Target, an SPX domain-containing protein from Malvoideae: MSYKALKREVKLINPIRFNSNGKKRSRSWPTEEMGFALLLARELDKINTFYIDKEEDYIIGFRELEIRAENVDGNEEMLELQKEILGFHSEMVMLLHYSVINFAGLMKIVKKHKKRTGAYTSVYPFYMPRVLQQPFFSTDLLYNLIRGCEEILDRLSPPCHP
Binder, the 87-residue starting design: DRLLRRVLRILRDLRDDDDDDDDDDDDDADIVRRLKRYFSRFVALLKRKSRPPNGKTVREIVRAMSEIGEFMRELKRDLFRDVFRDE

This is the structural model for those sequences.
């Protein structure tokens, strides 16, 4: 996520201004507000595209590891497979960090935007349904893959030593 | 790798924002601090996994996953609460 670019767009938005009568200056969307909305949509698309691409790779990779684990024969193959499954598990956990950290950045930028524009003129109602529906926000499948790897590791690592 | 570099880049940008931003409250600064702590611990574990796997290393990596996963659920609850409170 290009957090600094989003922050700059928020700073370009003039705070809500009222004329001497307490009315908002304009009913139309300011150019700066539209600029922020378009940039945010672009950044969310980049995050989602990367997340989905990695998640799809992991679905395929998990199935391959699952099949190999069912057919493993001998100690040498067992140790090699355990090493590969642990590496695969760790990569998926890294993607979980990617998701959480981008989500935290998104929360910060939405709060800045709301504070800058106020509740009445914020695009907050426009953004929030889309934010909650973003693929990178829905990590249930990733969790299942991670747990699947842990179950395979447990099966391959018998409890025969202290 | 490319995923690690992307995570590091985002964390750096979030840290720089906290230094410059008078809009942040204590909860926001705490979020970034906790993210950096979780991530640093996880990266340290990854460096150790280059050795042959053992049960202790596997359990530590699983615990790191649990920690960041629970933090994600906490952030989701906080976002939902902020939406309703600011209506």
């Amino acid at each position: 996520m290009s957090y600094k670019a989003l922050k700059r767009e928020v700073k370009l938005i003039n705070p809500i201004r009222f004329n001497s009568n307490g009315k908002k200056r304009s009913r139309s969307w300011p150019t700066e507000e539209m600029g922020f909305a378009l940039l945010l949509a672009r950044e969310l698309d980049k995050i989602n595209t990367f997340y989905i691409d990695k998640e799809e790779d992991y679905i395929i990779g998990f199935r391959e590891l699952e099949i190999r684990a069912e057919n493993v024969d001998g100690n040498e193959e067992m140790l090699e497979l355990q090493k590969e499954i642990l590496g695969f598990h760790s990569e998926m956990v890294m993607l979980l960090h990617y998701s959480v950290i981008n989500f935290a950045g998104l929360m910060k930028i939405v709060k800045k935007h709301k504070k800058r524009t106020g509740a009445y003129t914020s695009v907050y109602p426009f953004y929030m349904p889309r934010v909650l529906q973003q693929p990178f926000f829905s990590t249930d499948l990733l969790y299942n893959l991670i747990r699947g790897c842990e179950e395979i590791l447990d099966r391959l690592s018998p409890p025969c030593h202290p | 790798d490319r995923l690690l570099r992307r995570v590091l880049r985002i964390l750096r940008d979030l840290r720089d924002d906290d230094d410059d931003d008078d809009d942040d409250d204590d909860d926001d600064a705490d979020i970034v601090r906790r993210l950096k702590r979780y991530f640093s611990r996880f990266v340290a574990l990854l460096k150790r996994k280059s050795r042959p796997p053992n049960g202790k290393t596997v359990r530590e990596i699983v615990r790191a996953m649990s920690e960041i996963g629970e933090f994600m659920r906490e952030l989701k609850r906080d976002l939902f609460r902020d939406v309703f409170r600011d209506e």

SPX domains are best known as sensors of inositol pyrophosphates. The stretch of this one that the binder covers is mostly helical and has two characters. One part is greasy, with F50, L86, V93, M94, L96, Y98, V100, I101, F103 and M107 among its residues. The other is strongly basic, with K4, K7, K108, K111, K112, K114 and K115. The binder is a small protein of three helices. Helix 1 lays L3, L4, R6, V7, I10 and L11 along the greasy part. An acidic loop follows, in which D17, D21, D24 and D25 face the target's lysines. Helix 2 adds L35, F39 and F42, and helix 3 runs from V58 past M72 to L79 and V83.

The structures are computed, and so is every verdict on binding, which rests on a model's own appraisal of the interface it predicts; nothing here is measured. Each step below applies its substitutions to the template, meaning the best design so far. I10H means that isoleucine at position 10 becomes histidine.

The first step combines I10H in helix 1 with F42Y in helix 2. In the template, I10 packs against the target's Y98 and I101, while F42 sits among S90, V93, M94 and H97. Together, the two substitutions within the binding region are predicted to disfavor binding strongly, so the template stays as it was. H10 loses I101 and instead hydrogen-bonds to the backbone of the target's M1. Y42 keeps most of its neighbors and bonds to the backbone of S90. A likely reason is that both changes bring polar groups into largely greasy surroundings.

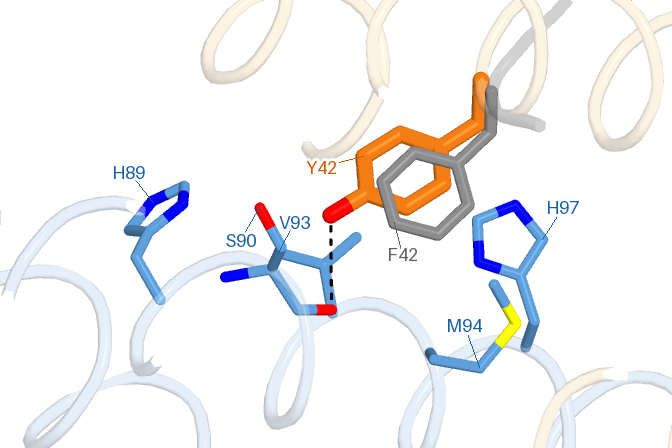
F42Y in helix 2 of the binder, with the old side chain in gray, the new one in orange and target residues H89, S90, V93, M94 and H97 in blue. In every panel, a dashed line is a polar contact in that particular model; the text counts only contacts that most of the models share.

The second step pairs D21A, in the acidic loop, with V32K, in helix 2. D21 forms a salt bridge with the target's K112, and V32 packs on K108. Under the D21A and V32K variant, interaction with the target is predicted to be strongly disfavoured, and the template is kept. A21 has no lasting contact with the target, and K32 now lies close to K108. Charge offers a plausible explanation: one substitution removes an attraction to a lysine, and the other sets two positive charges near each other.

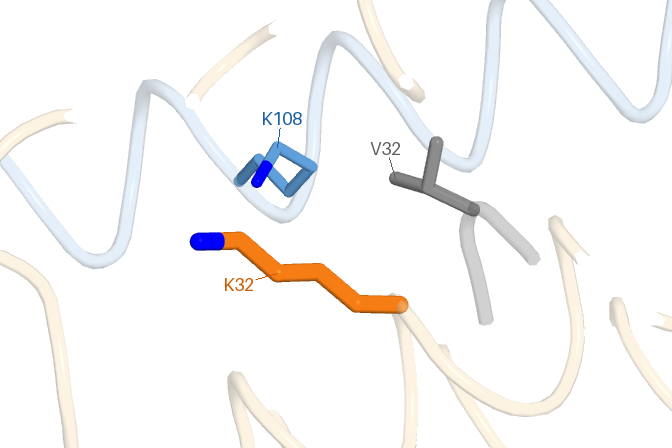
V32K in helix 2 of the binder, beside target residue K108.

Three substitutions in helix 1 make up the third step: L3F, L4D and L11M. L3 packs on the target's F50, M94, L95 and Y98, L4 on M94, and L11 on I101. The best guess is that the trio weakens binding greatly, by prediction, and the template does not change. F3 holds all its old contacts and adds K54, and M11 still packs on I101. D4, however, now only grazes M94. The charge of D4 beside a greasy methionine is the likeliest culprit, though the three changes were not separated.

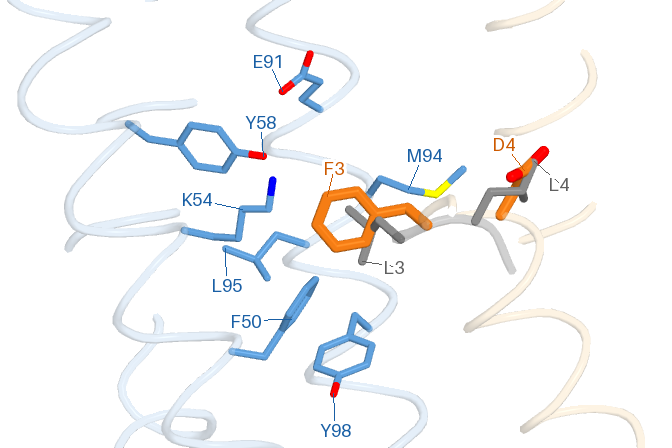
L3F and L4D in helix 1 of the binder, with target residues F50, K54, Y58, E91, M94, L95 and Y98.

The fourth step brings in K49E, near the end of helix 2, and V58I, near the start of helix 3. K49 packs on the target's S90, and V58 on L86. K49E with V58I appears beneficial to predicted binding, a plain improvement, and both substitutions are carried into the template. E49 hydrogen-bonds to S90 and packs on L86. I58 touches Q82, K83, L86 and L153, and the neighboring R59 gains L153 and S157. Isoleucine is larger than valine, which may help it cover more of the target here, but the pair came together and the gain cannot be divided between them.

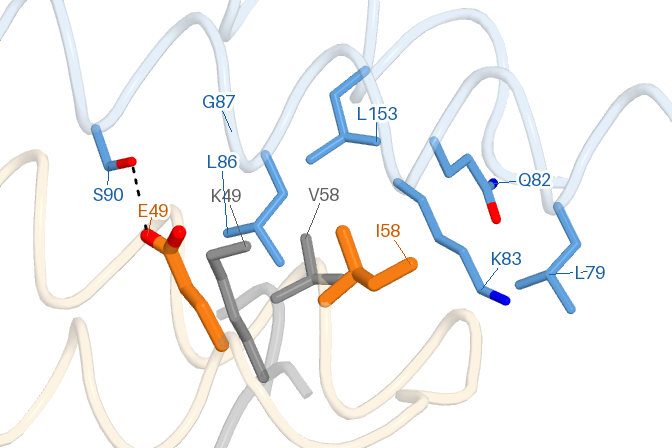
V58I and K49E in the binder, the old binder laid onto the new pose, with target residues L79, Q82, K83, L86, G87, S90 and L153.

The fifth step returns to helix 1 with L3P and L4E, and adds D82N in helix 3. L3 packs on the target's F50, M94, L95 and Y98, L4 packs on M94, and D82 forms a salt bridge with K111. This set within the binding region is predicted to disfavor binding, clearly though not drastically, and the template stands. P3 loses Y98, E4 still touches M94, and N82 has no steady partner. As with aspartate earlier, an acid at position 4 probably sits poorly against M94, and the lost attraction to K111 may add to the cost.

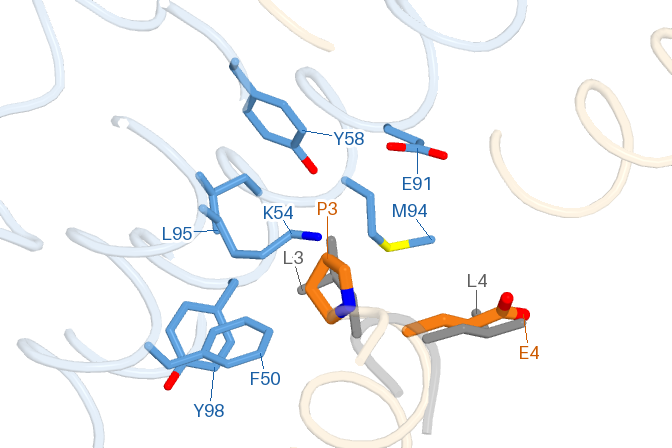
L3P and L4E in helix 1 of the binder, with target residues F50, K54, Y58, E91, M94, L95 and Y98.

The sixth step joins L14M, in helix 1, with M72L, in helix 3. L14 packs on the target's Y3 and K108, and M72 on L96, H97 and V100. Under the L14M and M72L variant, interaction with the target is predicted to be essentially unaffected, and the template remains. M14 keeps both contacts and adds G105, while L72 keeps all three of its own. Both exchanges swap one greasy side chain for another of similar size, which fits the small effect.

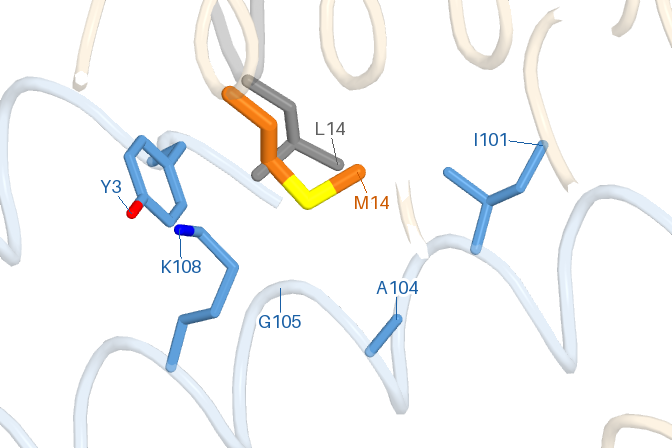
L14M in helix 1 of the binder, with target residues Y3, I101, A104, G105 and K108.

The seventh step changes three residues of helix 3: M65N, S66Y and K76H. M65 packs on the target's H89 and S90. S66 hydrogen-bonds to R147 and E150. K76 packs on F137 and bonds to its backbone and to T139. The best guess is that this trio weakens predicted binding severely, so the template is retained. N65 now packs on V93, Y66 only brushes Y143, and H76 keeps F137 but loses its hydrogen bonds. One possible reason is bulk, since tyrosine is far larger than the serine it replaces, but the trio leaves this unproven.

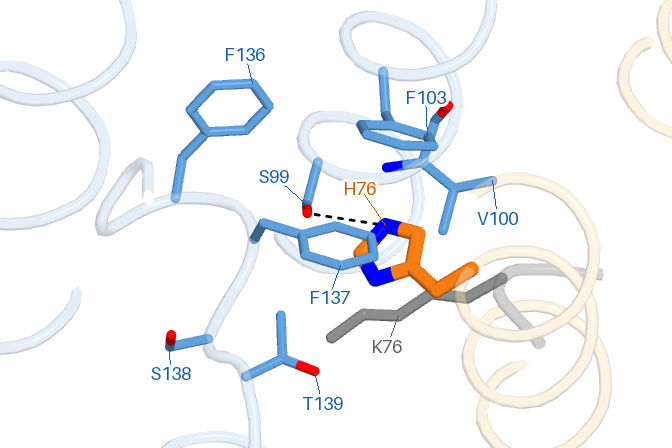
K76H in helix 3 of the binder, with target residues S99, V100, F103, F136, F137, S138 and T139.

The eighth step couples D17W, in the acidic loop, with L79V, in helix 3. D17 is a busy residue: it packs on and hydrogen-bonds to the target's Y3, and forms salt bridges with K7, K108 and K112. L79 packs on F103 and A104. D17W with L79V appears highly detrimental to predicted binding, and the template is unchanged. The model no longer places the binder with confidence, so no new contacts can be read for either residue. Replacing an acid that faces three lysines with an uncharged tryptophan is a reasonable suspect, although L79V may share the blame.

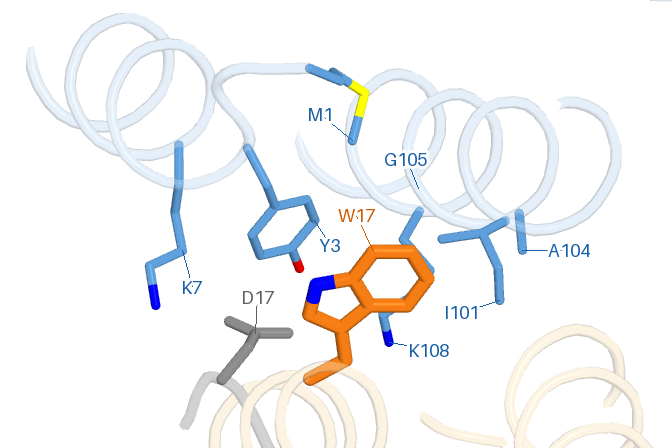
D17W in the acidic loop of the binder, with target residues M1, Y3, K7, I101, A104, G105 and K108.

The ninth step makes three substitutions in helix 3: M72L, L79M and D86Q. M72 packs on the target's L96, H97 and V100, L79 on F103 and A104, and D86 has no steady contact. The trio within the binding region is predicted to favor binding, again a plain improvement, and all three join the template. L72 keeps the same neighbors, M79 adds M107 to its own, and Q86 lightly meets K111 and K114. The extra greasy contact at M107 may contribute, but no single substitution can be credited.

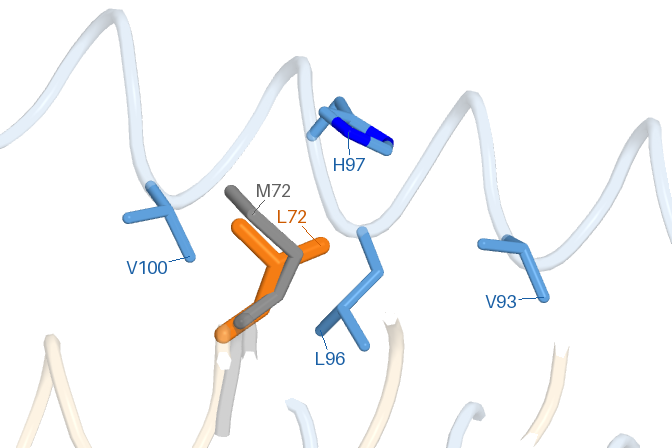
M72L in helix 3 of the binder, with target residues V93, L96, H97 and V100.

The tenth step takes L3K in helix 1, D24Y in the acidic loop and S66D in helix 3. L3 packs on the target's F50, M94, L95 and Y98, D24 forms a salt bridge with K108, and S66 hydrogen-bonds to E150. Under this triple variant, interaction with the target is predicted to be strongly disfavoured, and the template holds. K3 gains a salt bridge with E91 and a hydrogen bond to Y58, but loses L95 and Y98 and comes close to K54. Y24 has no steady contact, and D66 sits near E150. Unfavorable charge is a likely common thread: like charges meet at positions 3 and 66, and an attraction is lost at 24.

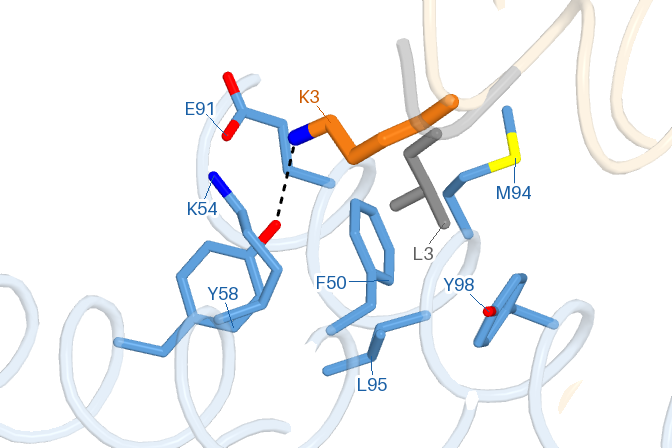
L3K in helix 1 of the binder, with target residues F50, K54, Y58, E91, M94, L95 and Y98.

The eleventh step pairs R6E with L14M, both in helix 1. R6 packs on the target's F50 and Y98, and L14 on Y3 and K108. The best guess is that the pair leaves predicted binding about where it was, and the template is not replaced. E6 gives up both aromatic neighbors and hydrogen-bonds to the backbone of M1. M14 keeps its contacts and adds A104 and G105. The new contacts may offset those lost at position 6.

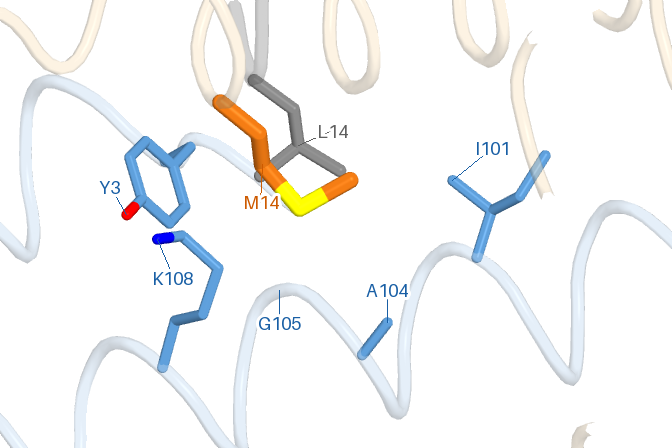
L14M in helix 1 of the binder, with target residues Y3, I101, A104, G105 and K108.

The twelfth step alters helix 3 with M65Q, K76A and V83I. M65 packs on the target's S90, K76 packs on F137 and bonds to its backbone and to T139, and V83 packs on M107 and M128. The trio appears inconsequential for predicted binding, and the template stays. Q65 hydrogen-bonds to H89 and S90, A76 gives up its old partners for V100, and I83 adds F103 and L132. Gains at 65 and 83 may balance the loss at 76, so K76's bonds do not look indispensable.

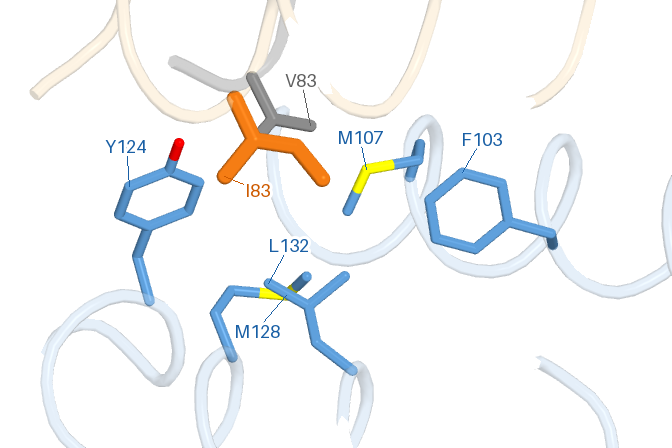
V83I in helix 3 of the binder, with target residues F103, M107, Y124, M128 and L132.

The thirteenth step combines V62I, in helix 3, with E87L, at the binder's very end. V62 packs on the target's L86, H89 and L153, while E87 has no steady contact. The pair is predicted to have a neutral influence on binding, and the template is kept. I62 holds the same three neighbors, and L87 now packs on Y124 and P125. Isoleucine is greasy like valine, which fits the quiet result; the new contacts at 87 bring no visible gain.

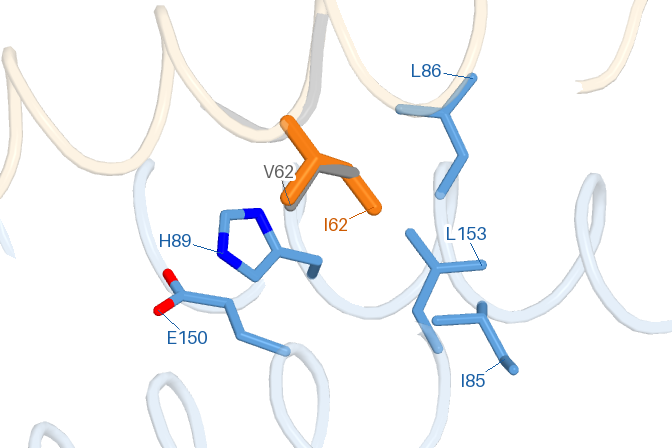
V62I in helix 3 of the binder, with target residues I85, L86, H89, E150 and L153.

The fourteenth step sets E87L beside S66G, in helix 3. S66 hydrogen-bonds to the target's E150, and E87 again has no steady partner. Under the S66G and E87L variant, interaction with the target is predicted to be nearly unaffected, and the template remains. G66 makes a hydrogen bond to R147 through its own backbone, and L87 packs on Y124, P125 and P129. The small glycine seems tolerable at 66, though a modest loss there could be hidden by a gain at 87.

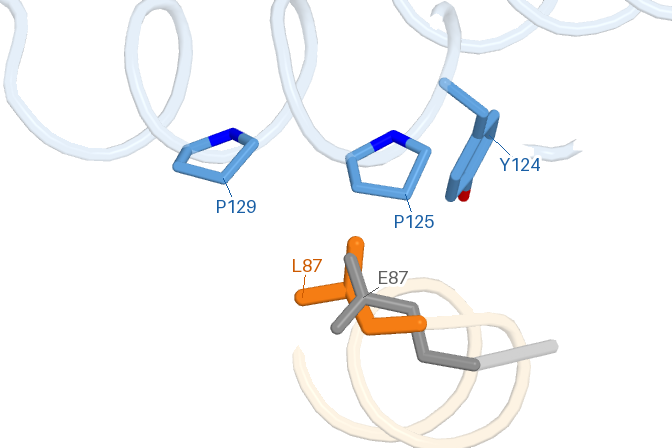
E87L at the end of the binder, with target residues Y124, P125 and P129.

The fifteenth step joins I10L, in helix 1, with P53G, in the loop between helices 2 and 3. I10 packs on the target's I101, and P53 has no steady contact. The best guess is that the pair weakens predicted binding greatly, and the template is untouched. L10 still packs on I101 and adds N102, and G53 barely reaches Q82. Elsewhere, E49 loses both L86 and S90. The contacts at the two changed positions do not explain so large a drop.

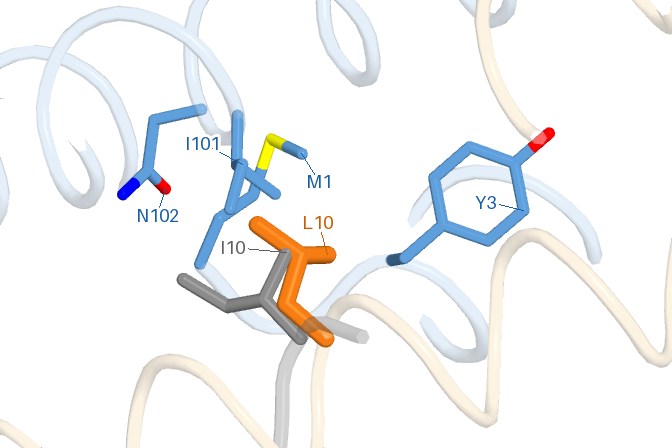
I10L in helix 1 of the binder, with target residues M1, Y3, I101 and N102.

The sixteenth step unites D13E, in helix 1, with I68V, in helix 3. D13 packs on the target's Y3 and K4, and I68 only skims V93 and H97. D13E with I68V appears to matter little for predicted binding, and the template is retained. E13 keeps its contacts and adds hydrogen bonds to the backbone of Y3 and K4, while V68 touches its neighbors as lightly as before. Each substitution preserves the character of the side chain, acidic or greasy, which fits the result.

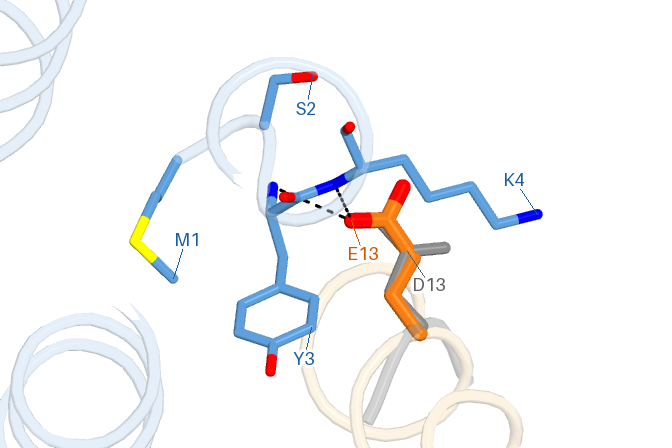
D13E in helix 1 of the binder, with target residues M1, S2, Y3 and K4.

The seventeenth step pairs N54S, in the loop before helix 3, with L72Y, in helix 3. N54 barely meets the target's L79, and L72 packs on L96, H97 and V100. The two substitutions are predicted to disfavor binding, by a clear but not extreme margin, so the template stands. S54 is as marginal as N54 was. Y72 hydrogen-bonds to H97 but loses V100. Tyrosine's bulk and polar group probably suit this greasy spot less well than leucine.

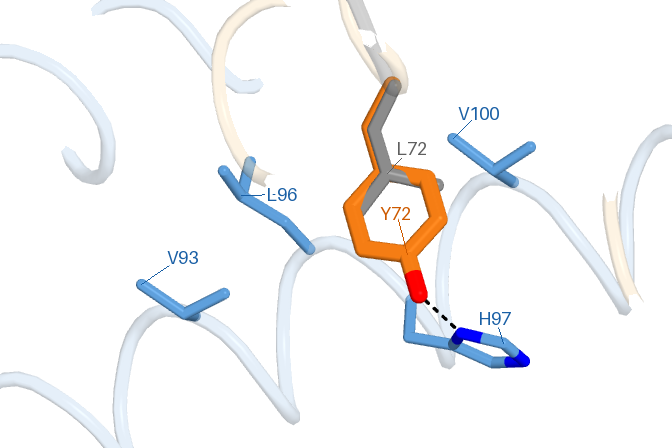
L72Y in helix 3 of the binder, with target residues V93, L96, H97 and V100.

The best design is therefore the template formed at the ninth step. It differs from the start by K49E, V58I, M72L, L79M and D86Q, and is predicted to bind far better.

Final design: DRLLRRVLRILRDLRDDDDDDDDDDDDDADIVRRLKRYFSRFVALLKRESRPPNGKTIREIVRAMSEIGEFLRELKRDMFRDVFRQE

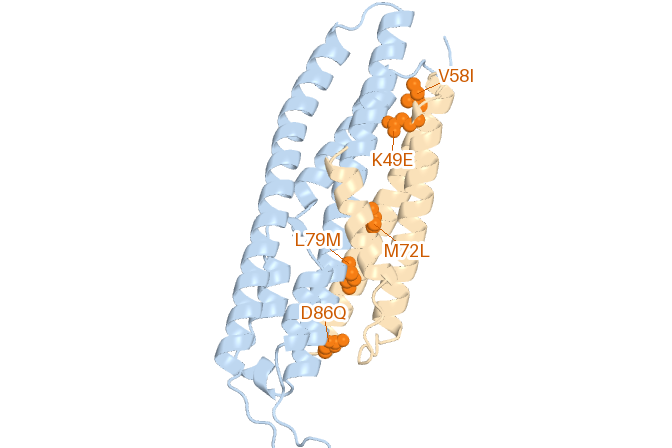
The whole final complex, with the target in pale blue, the binder in pale orange and the side chains that differ from the start as orange spheres.

What this target wants, as far as the predictions go, is a greasy face and an acidic loop, each kept in its place. In helix 1, the predictions favor leucine at 3 and 4, against F50, M94, L95 and Y98. Every set that changed them scored worse, including one that put phenylalanine at 3, though always with other substitutions alongside. Isoleucine at 10 is also best left alone, since both sets that altered it fell sharply, for reasons the contacts only partly show. In helix 3, isoleucine at 58, leucine at 72 and methionine at 79 belong to the best design, where they cover L86, V100 and M107 among others.

Opposite the lysines, acids are favored. Sets that removed D17, D21, D24 or D82 all lost ground, though none of these was tested alone. A lysine at 32, close to K108, is a poor prospect for the same reason of charge. E49, bonded to S90, came in with a successful pair.

Other positions look more forgiving: methionine at 14, glutamate at 13, isoleucine at 62 and valine at 68 changed little in their pairs. At 66, glycine was tolerated, while the sets carrying tyrosine or aspartate fell far. The main things to avoid are charge against M94, positive charge beside the lysines, and bulky or polar groups where a snug greasy side chain already fits.